# Mutating a minibinder against a bacterial diphosphokinase

The target was bacterial 2-amino-4-hydroxy-6-hydroxymethyldihydropteridine diphosphokinase, an enzyme of folate biosynthesis. Its binding site spanned helices, strands and loops, with aromatic and aliphatic side chains among charged ones.

Target sequence: MFILSPKEGEGREGTVAIVYLGIGTNLGRRRKNIETALRLLKRKKIKINQVSFFFKTRPEEGVKGSYFLNGVAEIETELPPQKLLKFLKETEERLGRKINHKRKEPRTIDLDILFYNSLILNEPDLIIPHPGFNKRKFVLRPLNEIAPSFKDPVTRKKIETLFKENCSARL

Starting binder, 74 residues: MDDKRLVRAMMREARRYVARTAPDALGRLEPALARIQREADESVFGGYFVVRLALEGRLRRAVEDVAREARRER

Computed backbone of the complex, before any changes:
Amino acid sequence: MFILSPKEGEGREGTVAIVYLGIGTNLGRRRKNIETALRLLKRKKIKINQVSFFFKTRPEEGVKGSYFLNGVAEIETELPPQKLLKFLKETEERLGRKINHKRKEPRTIDLDILFYNSLILNEPDLIIPHPGFNKRKFVLRPLNEIAPSFKDPVTRKKIETLFKENCSARL
Amino acid sequence: MDDKRLVRAMMREARRYVARTAPDALGRLEPALARIQREADESVFGGYFVVRLALEGRLRRAVEDVAREARRER
């Protein structure tokens, strides 16, 4: 039974981090792109705890015919932040390889680190929490689905509070 | 519409599980299922694999939450 499936804990070493990933795809076989990315994470022994539903979002500035599917995943990993970033970039490259002529399509997947535990990191190549997450409905809505009680380490506000403040449908 | 049938089937399994393991929590499960259903209805389905992963996490959490609340009230 899918609800009762035991968590895989064998083979883990070191400290396990809870990470929230932003997932986006804007071209090609969007559903297949998301599926492939999630399967590659599992092959790297990254445990996927939860995944949000995915929402169609319009590109900024009125670009027609090019929409995103956006969602969020909660994962567990033993990888430190910089090694996780490297793996995510490699995964993006595999899905959207520019050298392969059949893969000259625009980037097919975006995998962003939104949060890594309660870490606040501000390095030239990696900023955690992800900058601007709290101003983007395509991030806050799926994040609110799977982690409404998670507290942003910068503002100390729960995701559900940030969602209500910044993404209310009143407009 | 395979995704909608999958959603209904997995929700039925969650109800059966709670009815068997924590029947006094079954009434608390329904509001959680209704919320999950509304969220699913508002989304673009991502195919069987992705929808199944999203539902498994959401349903597991809902079942765990209602069982925990039922134990606290004893």

At the start, binder helix 1 lay against target F2 and L4, while helices 2 and 3 gathered around target F53. In the loop between them, binder V44 formed a backbone hydrogen bond with target F54. None of these binders was made or assayed; all structures and outcomes were predictions.

## Trial 1: R to H at position 60

For R to H at position 60, the prediction was essentially no change in binding. In helix 3, binder R60 had hydrogen-bonded to the backbone of target I3, whereas the shorter histidine found no lasting partner. That bond apparently mattered little. The parent sequence, meaning the best design so far, stayed as it was.

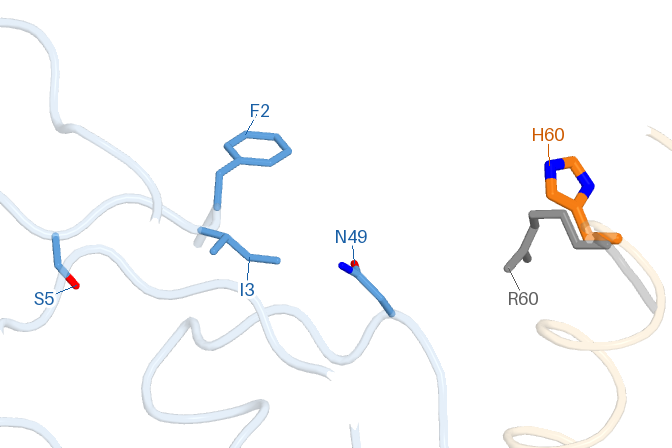
R to H at position 60, with the old side chain in gray, the new one in orange, and target F2, I3, S5 and N49 in blue. In every panel, a dashed line is a polar contact in that particular model; some don't hold up in repeat predictions, and the text doesn't count them.

## Trial 2: F to A at position 49

F to A at position 49 likely left complex formation unaffected, according to the prediction. The helix 3 phenylalanine had rested against target E35 and R39. Alanine only grazed E35, and binder R60 lost its bond to target I3. The ring seemed dispensable in this background, but the mutation was not kept.

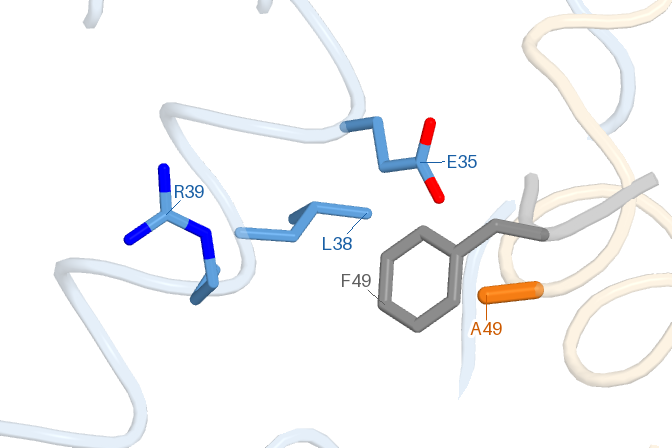
F to A at position 49, beside target E35, L38 and R39.

## Trial 3: G to S at position 47

With G to S at position 47, the binder was predicted to bind far better. The loop glycine had merely brushed target R31, while serine hydrogen-bonded to target E35. A hydroxyl suits a carboxylate, and replacing glycine may also have steadied the loop.

Elsewhere, binder V50 and L53 gained packing against target L38 and I48, respectively, and binder R35 bonded to the backbone of target N144. Binder E13 and Y17 lost their packing against target F2 and L4. This became the parent sequence.

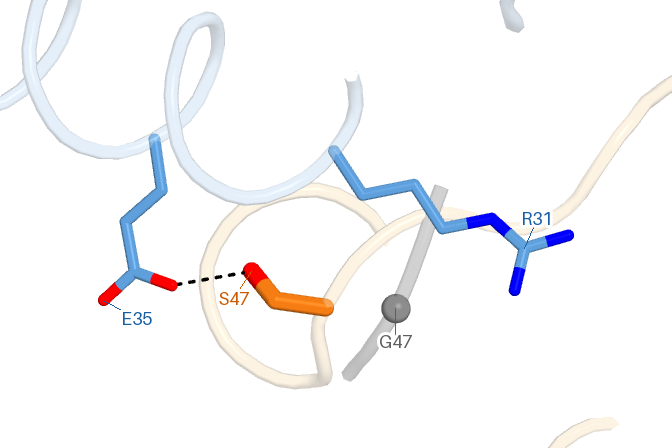
G to S at position 47, with target R31 and E35.

## Trial 4: I to L at position 36

The sequence containing I to L at position 36 was predicted to bind more loosely and was dropped. Both side chains reached from helix 2 to target F53. Binder S47 added packing against target E35, but binder R35 lost its bond to target N144. Moving the side-chain branch may have shifted how the helix sat.

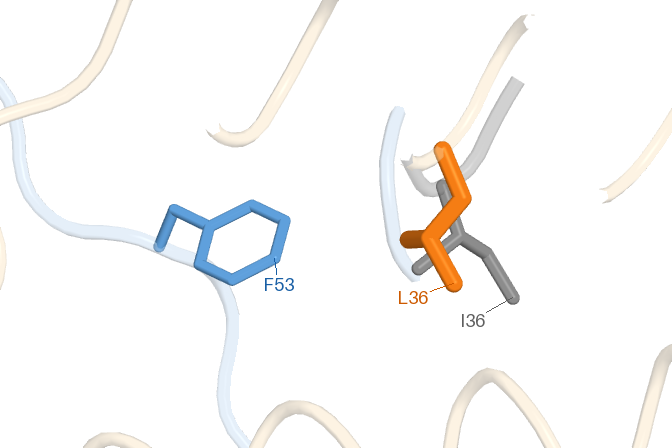
I to L at position 36, next to target F53.

## Trial 5: R to F at position 61

R to F at position 61 probably left the modelled binder holding less tightly. In the parent sequence, this helix 3 arginine lay against target Q50 and formed a salt bridge with target E74. Phenylalanine kept neither contact, and new packing between binder F49 and target L38 apparently did not compensate. Arginine stayed.

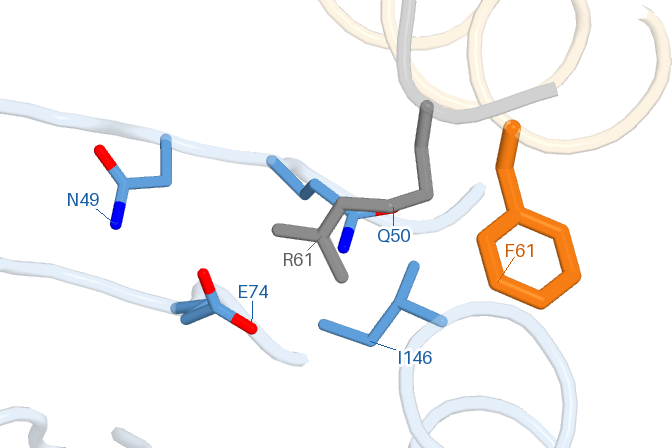
R to F at position 61, with target N49, Q50, E74 and I146.

## Trial 6: V to I at position 63

The computed binding change for V to I at position 63 was negligible. This helix 3 valine had no consistent target contact, and isoleucine only skimmed target L4, suggesting a peripheral position. The parent sequence was retained.

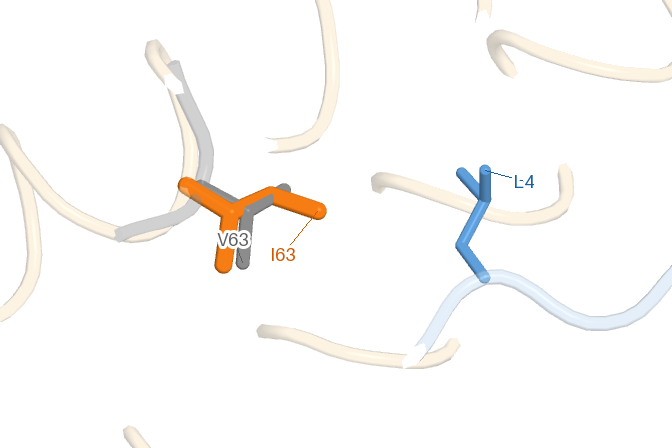
V to I at position 63, near target L4.

## Trial 7: A to L at position 54

A to L at position 54 was predicted to strongly disfavor complex formation and was discarded. The helix 3 alanine had nestled against target V51 and F53. Leucine also reached target S52, but binder V50 lost its packing with target F54, and binder R35 its bond to target N144. A branched, nonpolar side chain may have fitted here only at its neighbors' expense.

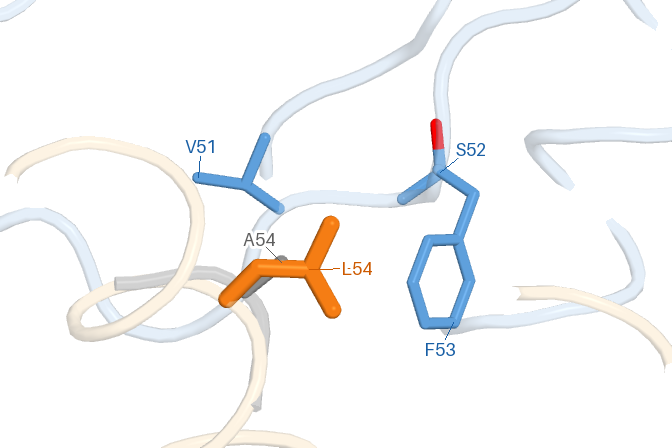
A to L at position 54, beside target V51, S52 and F53.

## Trial 8: E to D at position 13

With E to D at position 13, the binder was expected to bind about equally well. The helix 1 glutamate had lightly touched target M1 and L4, whereas aspartate settled against target F2. This exchange preserved the charge and seemed to matter little, so glutamate remained.

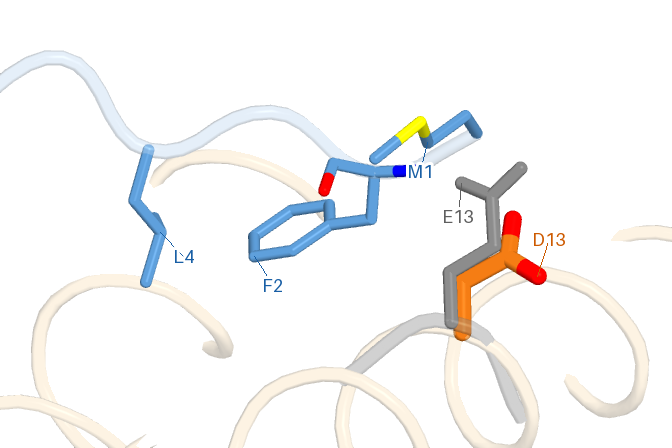
E to D at position 13, with target M1, F2 and L4.

## Trial 9: R to W at position 52

The sequence containing R to W at position 52 bound more loosely in the prediction and was set aside. The helix 3 arginine had grazed target I3, and tryptophan grazed target M1. These faint contacts did not explain the decline.

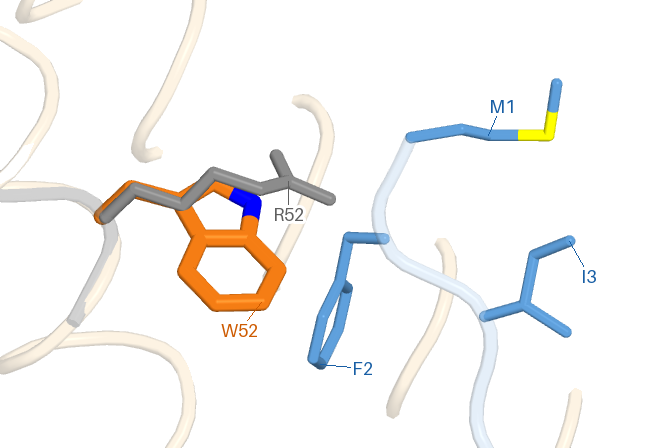
R to W at position 52, near target M1, F2 and I3.

## Trial 10: A to Q at position 54

A to Q at position 54 probably left the modelled binder binding more tightly. Glutamine kept alanine's contacts with target V51 and F53, lay against S52 and hydrogen-bonded to the S52 backbone. Binder F45 gained packing with target F53, while binder V50 lost it with target F54.

Leucine had also reached S52 and cost that V50 contact, so the likely advantage was glutamine's amide, which could satisfy a polar backbone group. This design, carrying S47 and Q54, became the parent sequence.

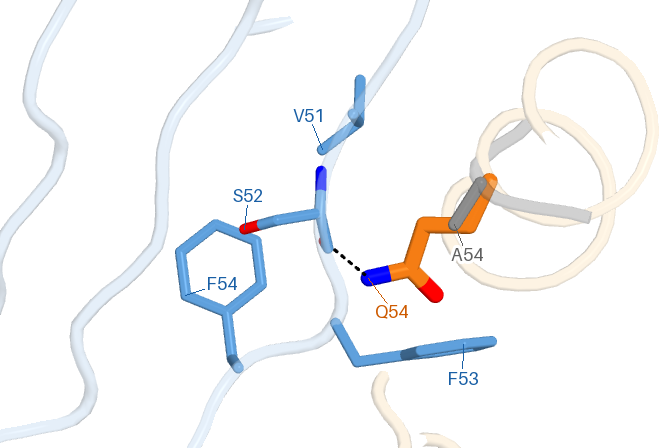
A to Q at position 54, with target V51, S52, F53 and F54.

## Trial 11: R to Q at position 58

For R to Q at position 58, the prediction was a large decrease in binding. The helix 3 arginine had touched target E145 and I146, engaging E145 through both a salt bridge and a backbone hydrogen bond. Glutamine still touched both, reached target F53, and hydrogen-bonded to E145 and the backbone of target V51.

However, the salt bridge vanished, as did packing between binder L53 and target I48. Those losses seemingly outweighed the new contacts here and elsewhere, and arginine was retained.

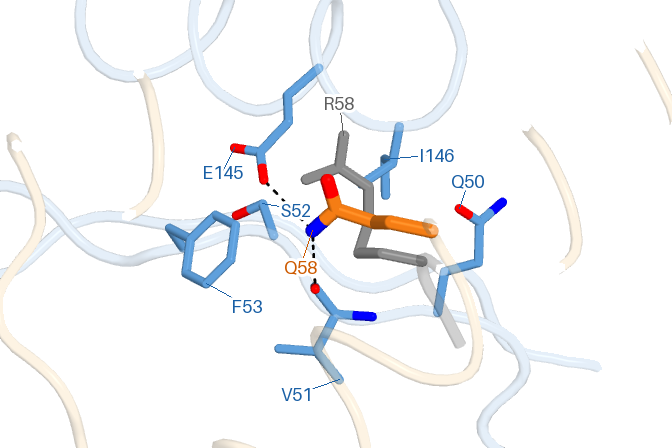
R to Q at position 58, among target V51, F53, E145 and I146.

## Trial 12: F to R at position 49

F to R at position 49 was computed to disfavor complex formation heavily and was not kept. The ring had by now spanned target E35, R39 and K42. Arginine gave up that packing and brought a positive charge near target R39, while binder V50 lost contact with target I34. Since alanine had been tolerated, albeit in an earlier parent sequence, repulsion was a likelier cause than loss of the ring alone.

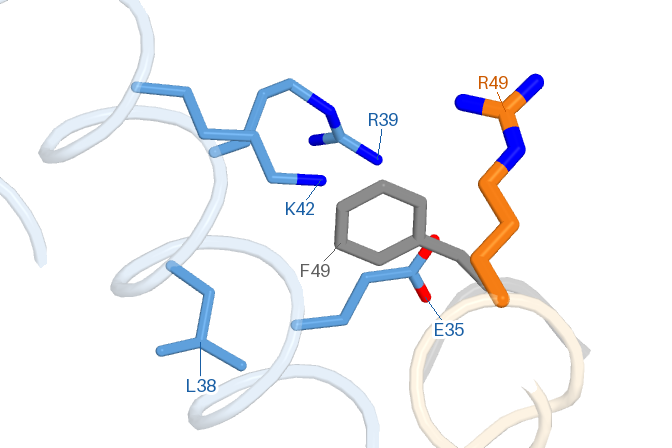
F to R at position 49, with target E35, L38, R39 and K42.

## Trial 13: V to I at position 44

With V to I at position 44, the binder was predicted to bind far worse. The loop valine had paired its backbone with target F54 and fitted against target K56 and L69. Isoleucine touched target R31 and L69 but lost the pairing. Helix 3 gained some contacts and lost others. One extra carbon may have been enough to displace the loop, and valine stayed.

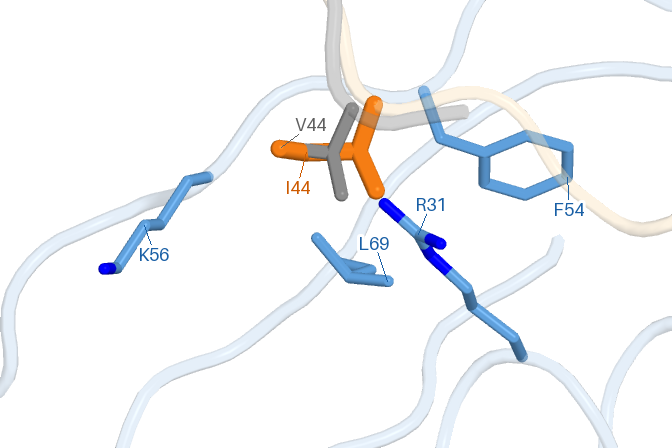
V to I at position 44, with target R31, F54, K56 and L69.

## Trial 14: L to F at position 53

The sequence containing L to F at position 53 was predicted to bind far more loosely and was dropped. The helix 3 leucine had sat among target L38, I48 and V51. Phenylalanine lost L38, though it gained a backbone bond with V51. Despite other new contacts, binder I36, V50 and Q54 lost packing with target F53, I34 and S52, respectively. The rigid ring perhaps forced the binder to reseat.

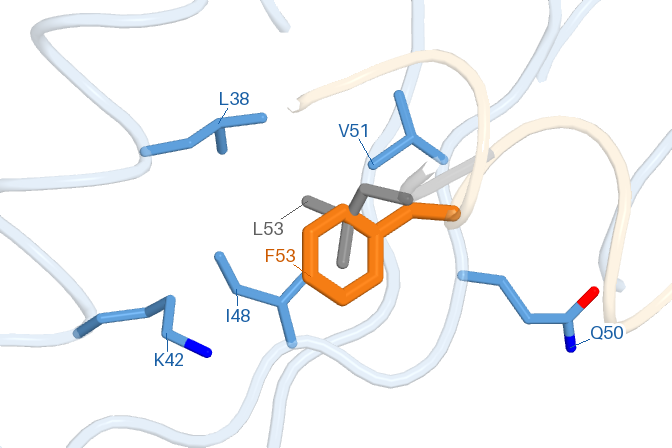
L to F at position 53, among target L38, K42, I48, Q50 and V51.

## Trial 15: E to R at position 39

E to R at position 39 probably left the modelled binder holding far less tightly. The helix 2 glutamate had touched target F53 and E145, despite sharing the latter's charge. Arginine formed a salt bridge with E145 and lay against target F53 and F55.

Although further contacts appeared, binder I36 left target F53, and binder V44 lost both its backbone bond to target F54 and its packing with target K56. Resolving the local charge conflict apparently cost more than it gained. The mutation was not adopted.

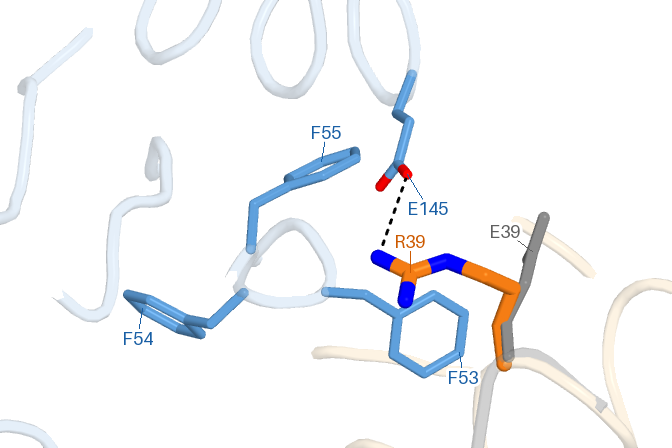
E to R at position 39, with the old binder overlaid on the new pose beside target F53, F54, F55 and E145.

## The resulting design

The best design combined G to S at position 47 with A to Q at position 54. It was predicted to bind far better than the starting binder, and its interface was modelled with confidence.

Final sequence: MDDKRLVRAMMREARRYVARTAPDALGRLEPALARIQREADESVFGSYFVVRLQLEGRLRRAVEDVAREARRER

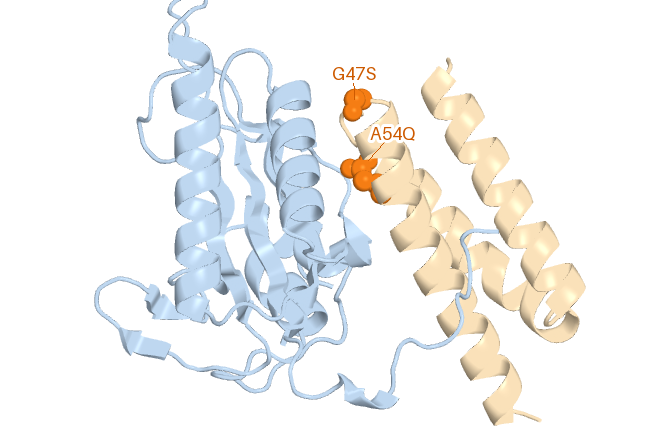
The final complex, with the target in pale blue, the binder in pale orange, and the mutated side chains S47 and Q54 as orange spheres.

## What this target wanted from a binder

The predictions favored two well-placed polar side chains on the binder: serine at 47 for target E35, and glutamine at 54 for the backbone of target S52. They also favored arginines at 58 and 61, opposite target E145 and E74. Nonpolar shape appeared to matter closely, with binder I36 preferred against target F53, binder L53 among target L38, I48 and V51, and binder V44 where the loop paired with target F54.

They disfavored leucine at binder positions 36 and 54, the bulkier replacements tried at 44 and 53, tryptophan at 52, and arginine at 39 or 49. An added contact was no guarantee of better predicted binding, especially when the loop's backbone pairing was lost.